# Side-chain swaps in a minibinder against a Helicobacter DUF2018 protein

Target, a DUF2018 domain-containing protein from Helicobacter (possibly a single domain of it): MDAFFEGTPLQKWQEIILNASPTLVGLELEALLERIAVYEALLEHQGIDIESAFVNYRFDETHKEALRVAKDNLAIESMAKILGNYE

Starting minibinder, 66 residues: MSERSRRRFREGALRFLRSDGPGMSKRSRLKLLRAAAWIARMMGDEELLREVYEELEEVYRELERD

Predicted complex (target, then binder):
């Protein structure tokens, strides 16, 4: 199989990040940080210890497949935003 | 993959295909098109895949003329 068909959505996301318009990449990276900051603020407002919750979820084998799928979907949607803003 | 993600990617990729890519080298455009084709194949979107390949062929022809 040639290298064109190897990879993961994360690897393709990285390729777009490295090769797309720096302005569009910068806007997407900022949007991702903002989303994280908002989610963390919401969780803290509910009294959740974010660092403990992250570790418990991240290393719990029962969540492994769902997390992989969620990361793939996020990578794909991030790529779509970058590509779609080249108008 | 969710249907929302599939639809959003298709929409974004089609917008990219219509763009001139101002400030983008042909080599960079080629790399982005290859990534888009990979996702289209993974999604099973044969129509998008065909459209991306048509643009890939055009970029290759432009590179050969230079």
């Amino acid at each position: 199989m040639d290298a064109f068909f190897e990879g993961t959505p994360l690897q393709k996301w990285q390729e777009i990040i490295l090769n797309a318009s720096p302005t569009l990449v910068g806007l997407e990276l900022e949007a991702l940080l903002e989303r994280i900051a908002v989610y963390e603020a919401l969780l803290e407002h509910q009294g959740i210890d974010i660092e403990s919750a992250f570790v418990n979820y991240r290393f719990d084998e029962t969540h492994k497949e769902a997390l992989r799928v969620a990361k793939d979907n996020l990578a794909i949607e991030s790529m779509a935003k970058i590509l779609g803003n080249y108008e | 993959m969710s249907e929302r993600s599939r639809r959003r990617f298709r929409e974004g990729a089609l917008r990219f295909l219509r763009s001139d890519g101002p400030g983008m080298s042909k080599r960079s455009r080629l790399k982005l098109l290859r990534a888009a084709a990979w996702i289209a194949r993974m999604m099973g979107d044969e129509e998008l895949l065909r459209e991306v390949y048509e643009e890939l062929e055009e970029v290759y022809r432009e590179l050969e003329r230079d």

The site is mostly helical. Binder helix 1 lies along target N73 to E87, where the nonpolar I76, M79, A80 and L83 mix with the acidic E77 and E87. Binder helix 2 mainly covers target F4 to A20. All structures and binding effects are computed, not measured. Each trial modifies the best design so far, called the template.

Trial 1. The swaps are S5->G + M24->I + A35->V. In the template, S5 touches target N73 and hydrogen-bonds to target E77, M24 meets target Y86, and A35 meets target I16. Variant and template are about equivalent in predicted binding. G5 loses the hydrogen bond, I24 keeps its partner, and V35 adds target E15. The effects may be small or may cancel, and the template stays.

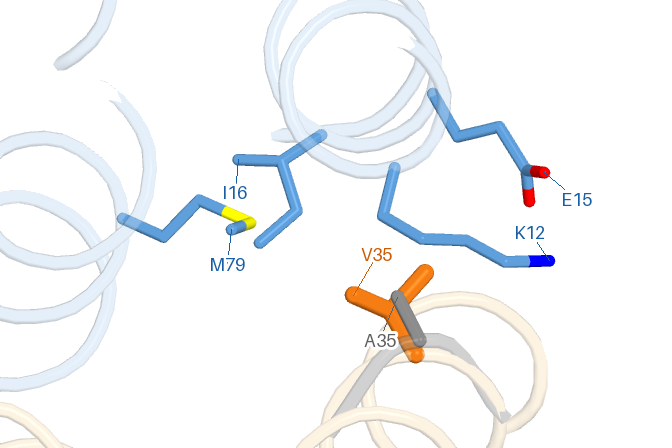
A35->V beside target K12, E15, I16 and M79, with the old side chain gray, the new one orange and target residues blue. In every panel, a dashed line is a polar contact in that particular model; the text follows the consensus of the predictions, so the two can differ.

Trial 2. A13->S + S19->A changes a helix 1 alanine with no steady target contact and a loop serine resting on target Y86 and E87. The predicted affinity exceeds the template's, and both swaps are kept. S13 grazes target L83, A19 keeps the serine's partners, and binder I39 gains target P9. A methyl may suit the tyrosine ring better than a hydroxyl does, but neither swap is tested alone.

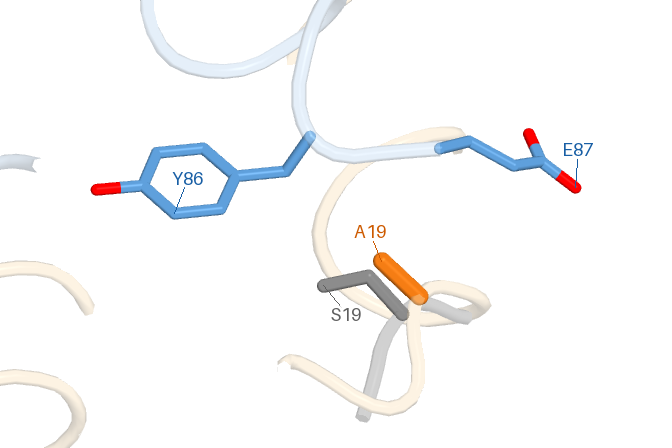
S19->A beside target Y86 and E87.

Trial 3. L32->K replaces a helix 2 leucine set among target I16, N19, A20, L83 and Y86. Following the swap, predicted binding is greatly reduced, so leucine stays. The variant cannot be placed reliably on the target. Burying a charge in these largely nonpolar surroundings is probably costly.

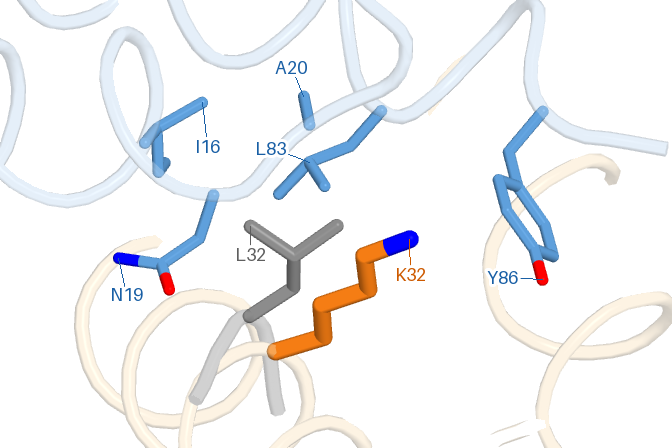
L32->K with target I16, N19, A20, L83 and Y86.

Trial 4. W38->S replaces a helix 2 tryptophan that lies against target G7, T8, P9 and K12 and hydrogen-bonds to the backbone of target E6. Computed binding shows a gain over the template, and the swap is adopted. S38 bonds to the backbone of target F4 and touches target F5 and K12, while binder R34, A37 and M42 gain contacts with target F4, F5 and T8, respectively. A small side chain may let the helix settle closer.

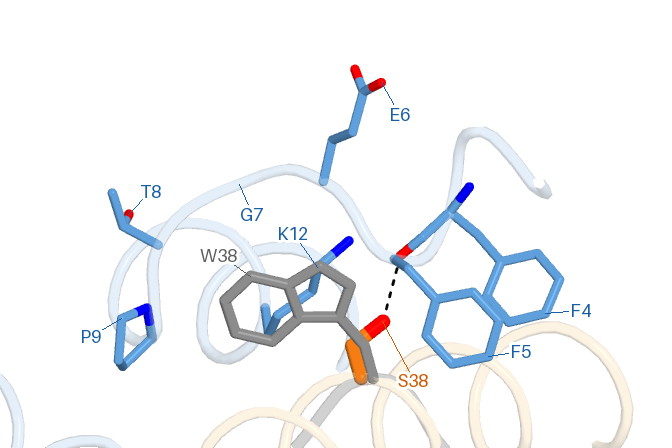
W38->S with target F4 through P9 and K12.

Trial 5. S5->T + M42->Y alters the serine bonded to target E77 and a helix 2 methionine on target T8 and P9. The prediction is roughly level with the template, which is retained. T5 keeps the hydrogen bond and adds target I76, while Y42 contacts target P9 and I76. Binder S2, R4 and R8 lose interactions with target N73 or E77, possibly offsetting the new packing.

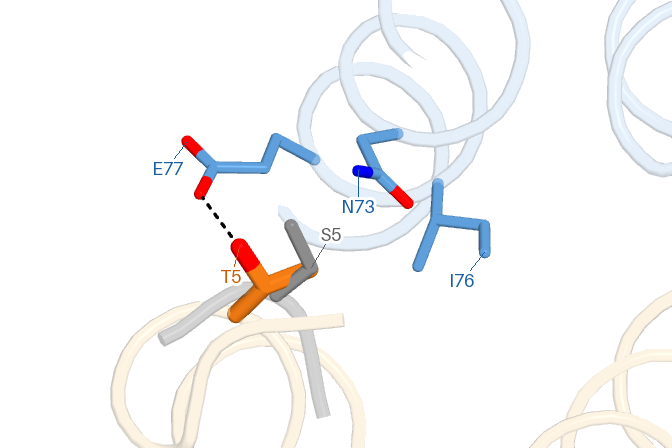
S5->T with target N73, I76 and E77.

Trial 6. L32->Y puts an aromatic ring where leucine contacts target I16, N19, A20, L83 and Y86. The expected affinity trails the template's by a wide margin, and the swap is dropped. No dependable binding arrangement emerges. Tyrosine is uncharged, so size and shape probably matter here as well as polarity.

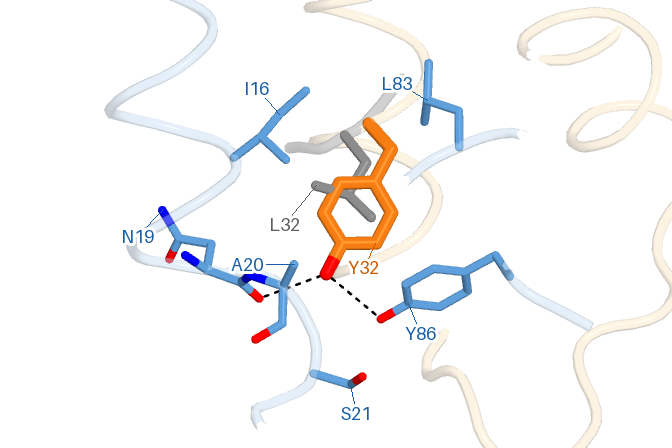
L32->Y with target I16, N19, A20, S21, L83 and Y86.

Trial 7. K31->Y + A37->Y + R41->L changes helix 2, where K31 hydrogen-bonds to target N19 and both A37 and R41 touch target F5. With these swaps, modelled binding is reduced, and the template stands. Y31 touches target N19 without the bond, Y37 stays on target F5, and L41 has no steady contact. Binder L49 and Y53 also lose contacts, suggesting that helix 3 is displaced, though no single swap can be blamed.

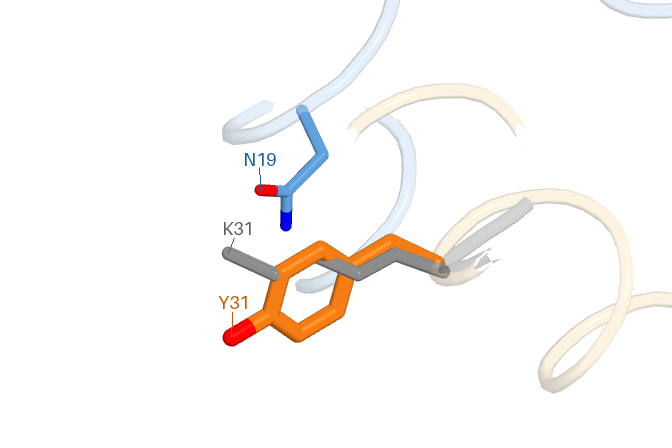
K31->Y beside target N19.

Trial 8. G12->R replaces a helix 1 glycine whose backbone hydrogen-bonds to that of target G84. The result for predicted binding is a large loss, so glycine remains. R12 lies against target A80 and G84, while binder S2, R4 and S5 lose interactions with target N73 or E77. The helices probably approach too closely here to admit a long side chain.

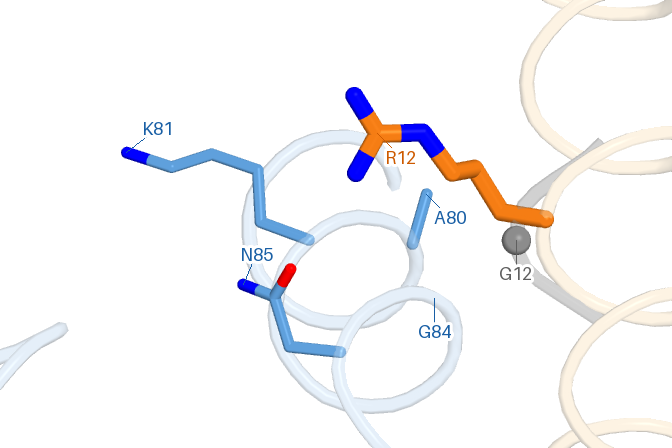
G12->R with target A80, K81, G84 and N85.

Trial 9. S38->Y + L56->F changes the serine bonded to the backbone of target F4 and a helix 3 leucine touching the same residue. Against the template, predicted binding is worse, and neither swap is kept. Y38 spreads over target F5 to P9 and K12, bonding to the backbone of target G7, and F56 stays on target F4. Binder S2, R8 and A37 lose contacts. Renewed bulk at position 38 is a plausible cause, although it is not isolated.

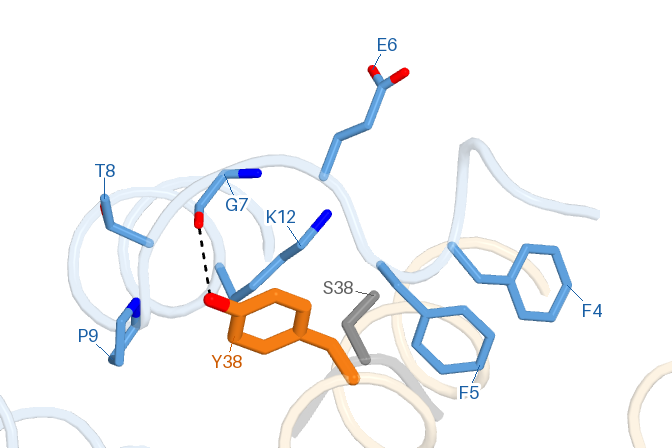
S38->Y with target F4 through P9 and K12.

Trial 10. A35->M lengthens a helix 2 side chain facing target I16. The computed affinity falls far below the template's, and alanine stays. M35 reaches target E15 and I16, but binder F9, L32 and I39 lose target M79, N19 and P9, respectively. Since valine is tolerated within trial 1, the space may accept a little extra volume, whereas methionine pushes the surfaces apart.

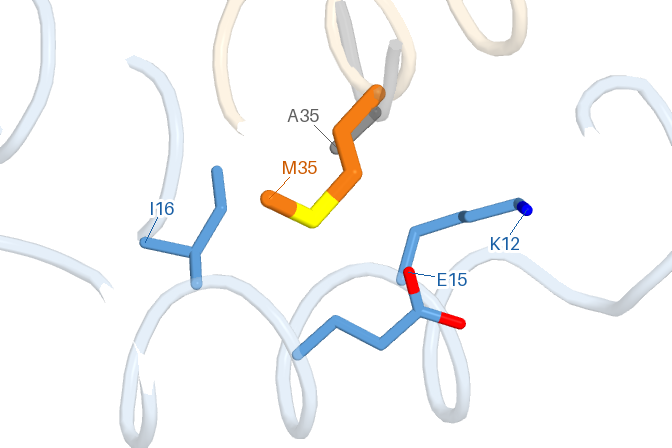
A35->M with target K12, E15 and I16.

Trial 11. I39->E replaces a helix 2 isoleucine contacting target P9, K12, I76 and M79. Following the swap, predicted binding drops sharply, and the template is unchanged. E39 forms a salt bridge with target K12 and still touches target I76, but leaves target P9 and M79. The ion pair apparently cannot repay the lost nonpolar packing and the cost of removing water from a carboxylate.

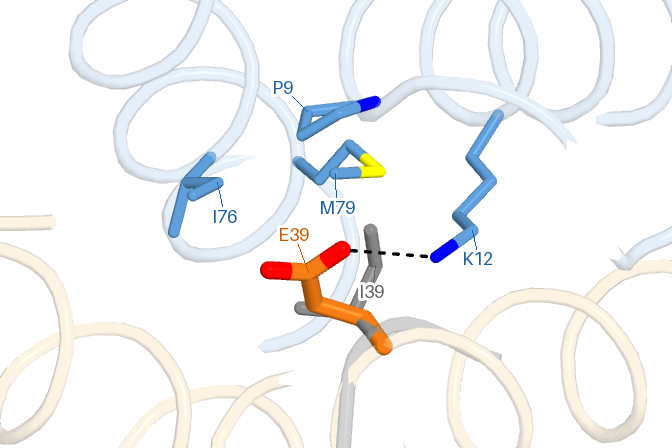
I39->E with target P9, K12, I76 and M79.

Trial 12. L32->S shortens the leucine that spans target I16, N19, A20, L83 and Y86. Modelled binding shows a large loss relative to the template, and the swap is discarded. S32 only brushes target L83, although binder S28 gains a bond to the backbone of target N19. Together with trials 3 and 6, this suggests a need for a nonpolar side chain of leucine's size.

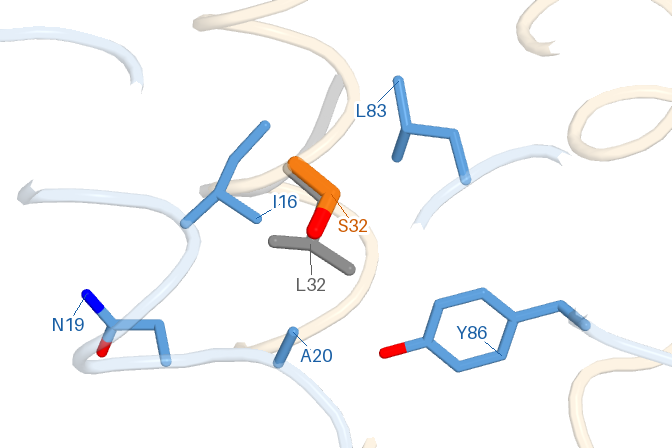
L32->S with target I16, N19, A20, L83 and Y86.

Trial 13. R34->E reverses the charge of a helix 2 residue lying against target F4. The variant is predicted to bind better and becomes the template. E34 also lies against target F4, so the contacts do not explain the gain. Relief of charge repulsion is one possibility, since R34 comes near target K12 in the trial 9 variant.

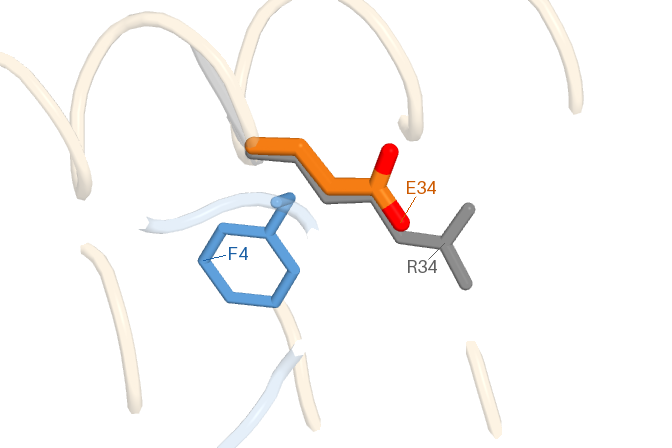
R34->E beside target F4.

Trial 14. S38->R replaces the serine that bonds to the backbone of target F4 and touches target F5 and K12. The predicted affinity lags far behind the template's, so serine stays. R38 bonds to the backbone of target F5 and G7 and contacts target E6 and K12, while binder M42 and Y53 each lose an interaction. Bulk again seems unfavorable here, perhaps compounded by a positive charge beside target K12.

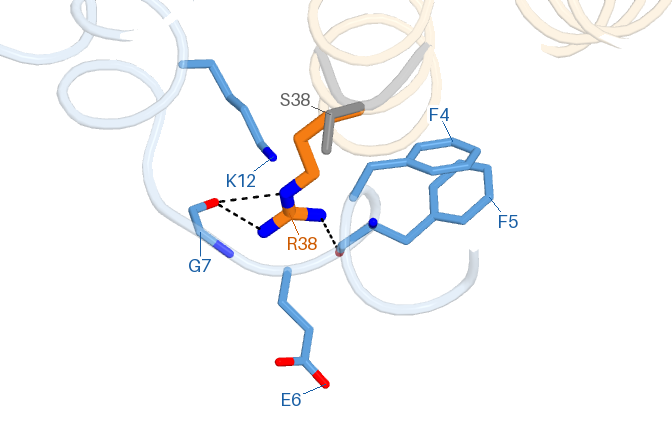
S38->R with target F4 through G7 and K12.

Trial 15. F16->I + L49->Q + Y53->F alters helices 1 and 3. F16 rests on target L83 and Y86, and L49 on target F5. Y53 touches target F4 and F5 and hydrogen-bonds to target D2. After these swaps, expected binding is much weaker, and none is kept. The modelled complex is too uncertain to assign contacts. Lost nonpolar packing is a reasonable guess, but the three effects cannot be separated.

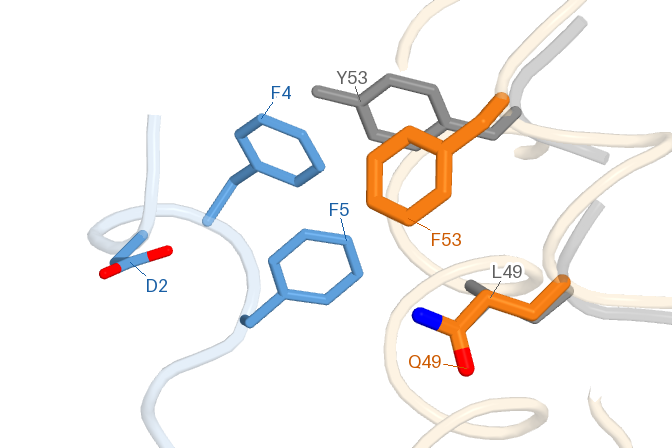
Y53->F + L49->Q with target D2, F4 and F5.

Trial 16. R15->K + G21->V + Y53->L changes a helix 1 arginine on target G84, a loop glycine without steady contact, and the tyrosine engaging target D2, F4 and F5. The result is a gain in predicted binding, and all three swaps enter the template. K15 adds target E87 and V21 reaches target Y86, while L53 loses the hydrogen bond and only skims target F4 and F5. Fuller coverage of target Y86 and E87 may outweigh that loss, though individual contributions are unknown.

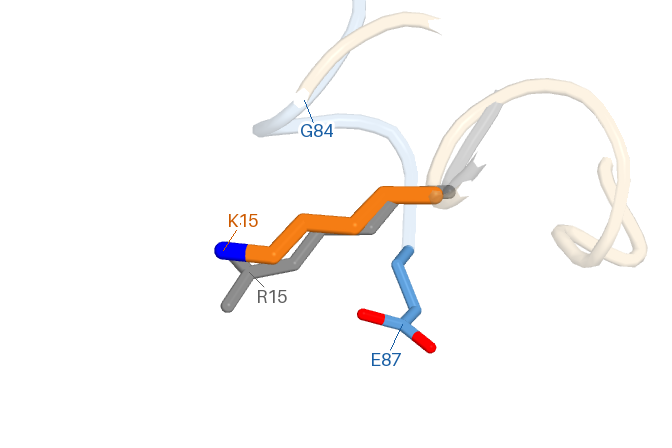
R15->K with target G84 and E87.

Trial 17. M24->L + L32->I + E47->D changes the loop methionine on target Y86, the leucine now on target N19, A20, L83 and Y86, and a helix 3 glutamate without steady contact. Predicted binding is worse than for the template, which is retained. L24 only grazes target N19 and Y86, I32 loses target L83 and Y86, and D47 gains no contact. This fits a preference for leucine's shape at position 32, but the other swaps may contribute.

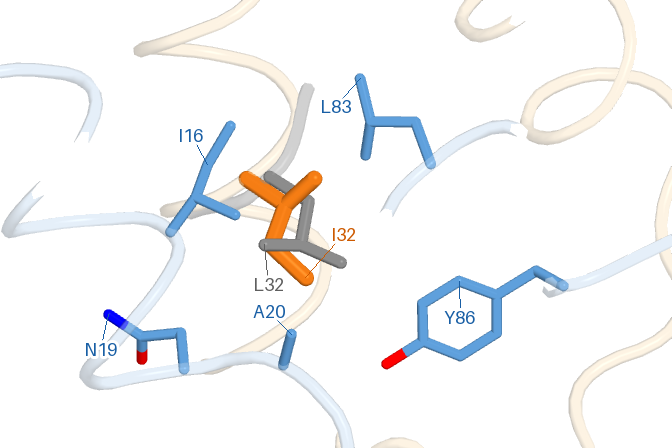
L32->I with target I16, N19, A20, L83 and Y86.

The best design is that of trial 16, carrying A13->S + R15->K + S19->A + G21->V + R34->E + W38->S + Y53->L. Its interface is modelled with confidence, and its predicted binding is far better than that of the starting design.

Final sequence: MSERSRRRFREGSLKFLRADVPGMSKRSRLKLLEAAASIARMMGDEELLREVLEELEEVYRELERD

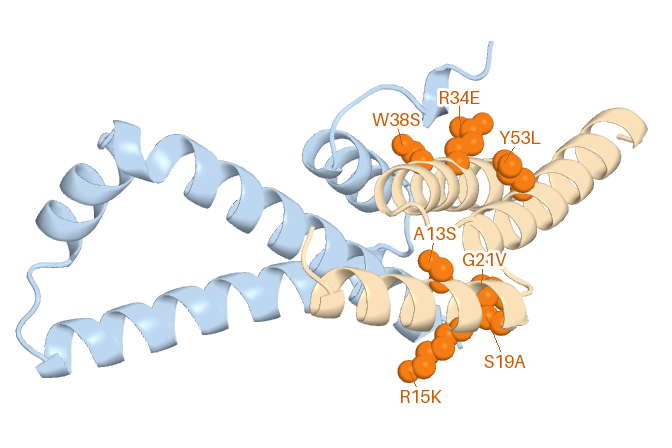
The final complex, with the target pale blue, the binder pale orange and side chains that differ from the start as orange spheres.

The predictions favor a closely fitted nonpolar core. Binder L32 spans target N19, A20, L83 and Y86, I39 spans target P9, K12, I76 and M79, and the rings of F9 and F16 cover target I76 to Y86, although neither ring is tested alone. Small residues are favored where the chains appear to come close: glycine at binder position 12, alanine at 35 and serine at 38. At the rim, binder R4, S5 and R8 offer polar partners to target E77, and glutamate is preferred to arginine at 34. Binder K15, A19 and V21, each introduced alongside other swaps, cover target Y86 and E87. The predictions disfavor charged, polar or oversized replacements for L32, an acid at 39, and long side chains at 12, 35 or 38, even when these make new contacts of their own.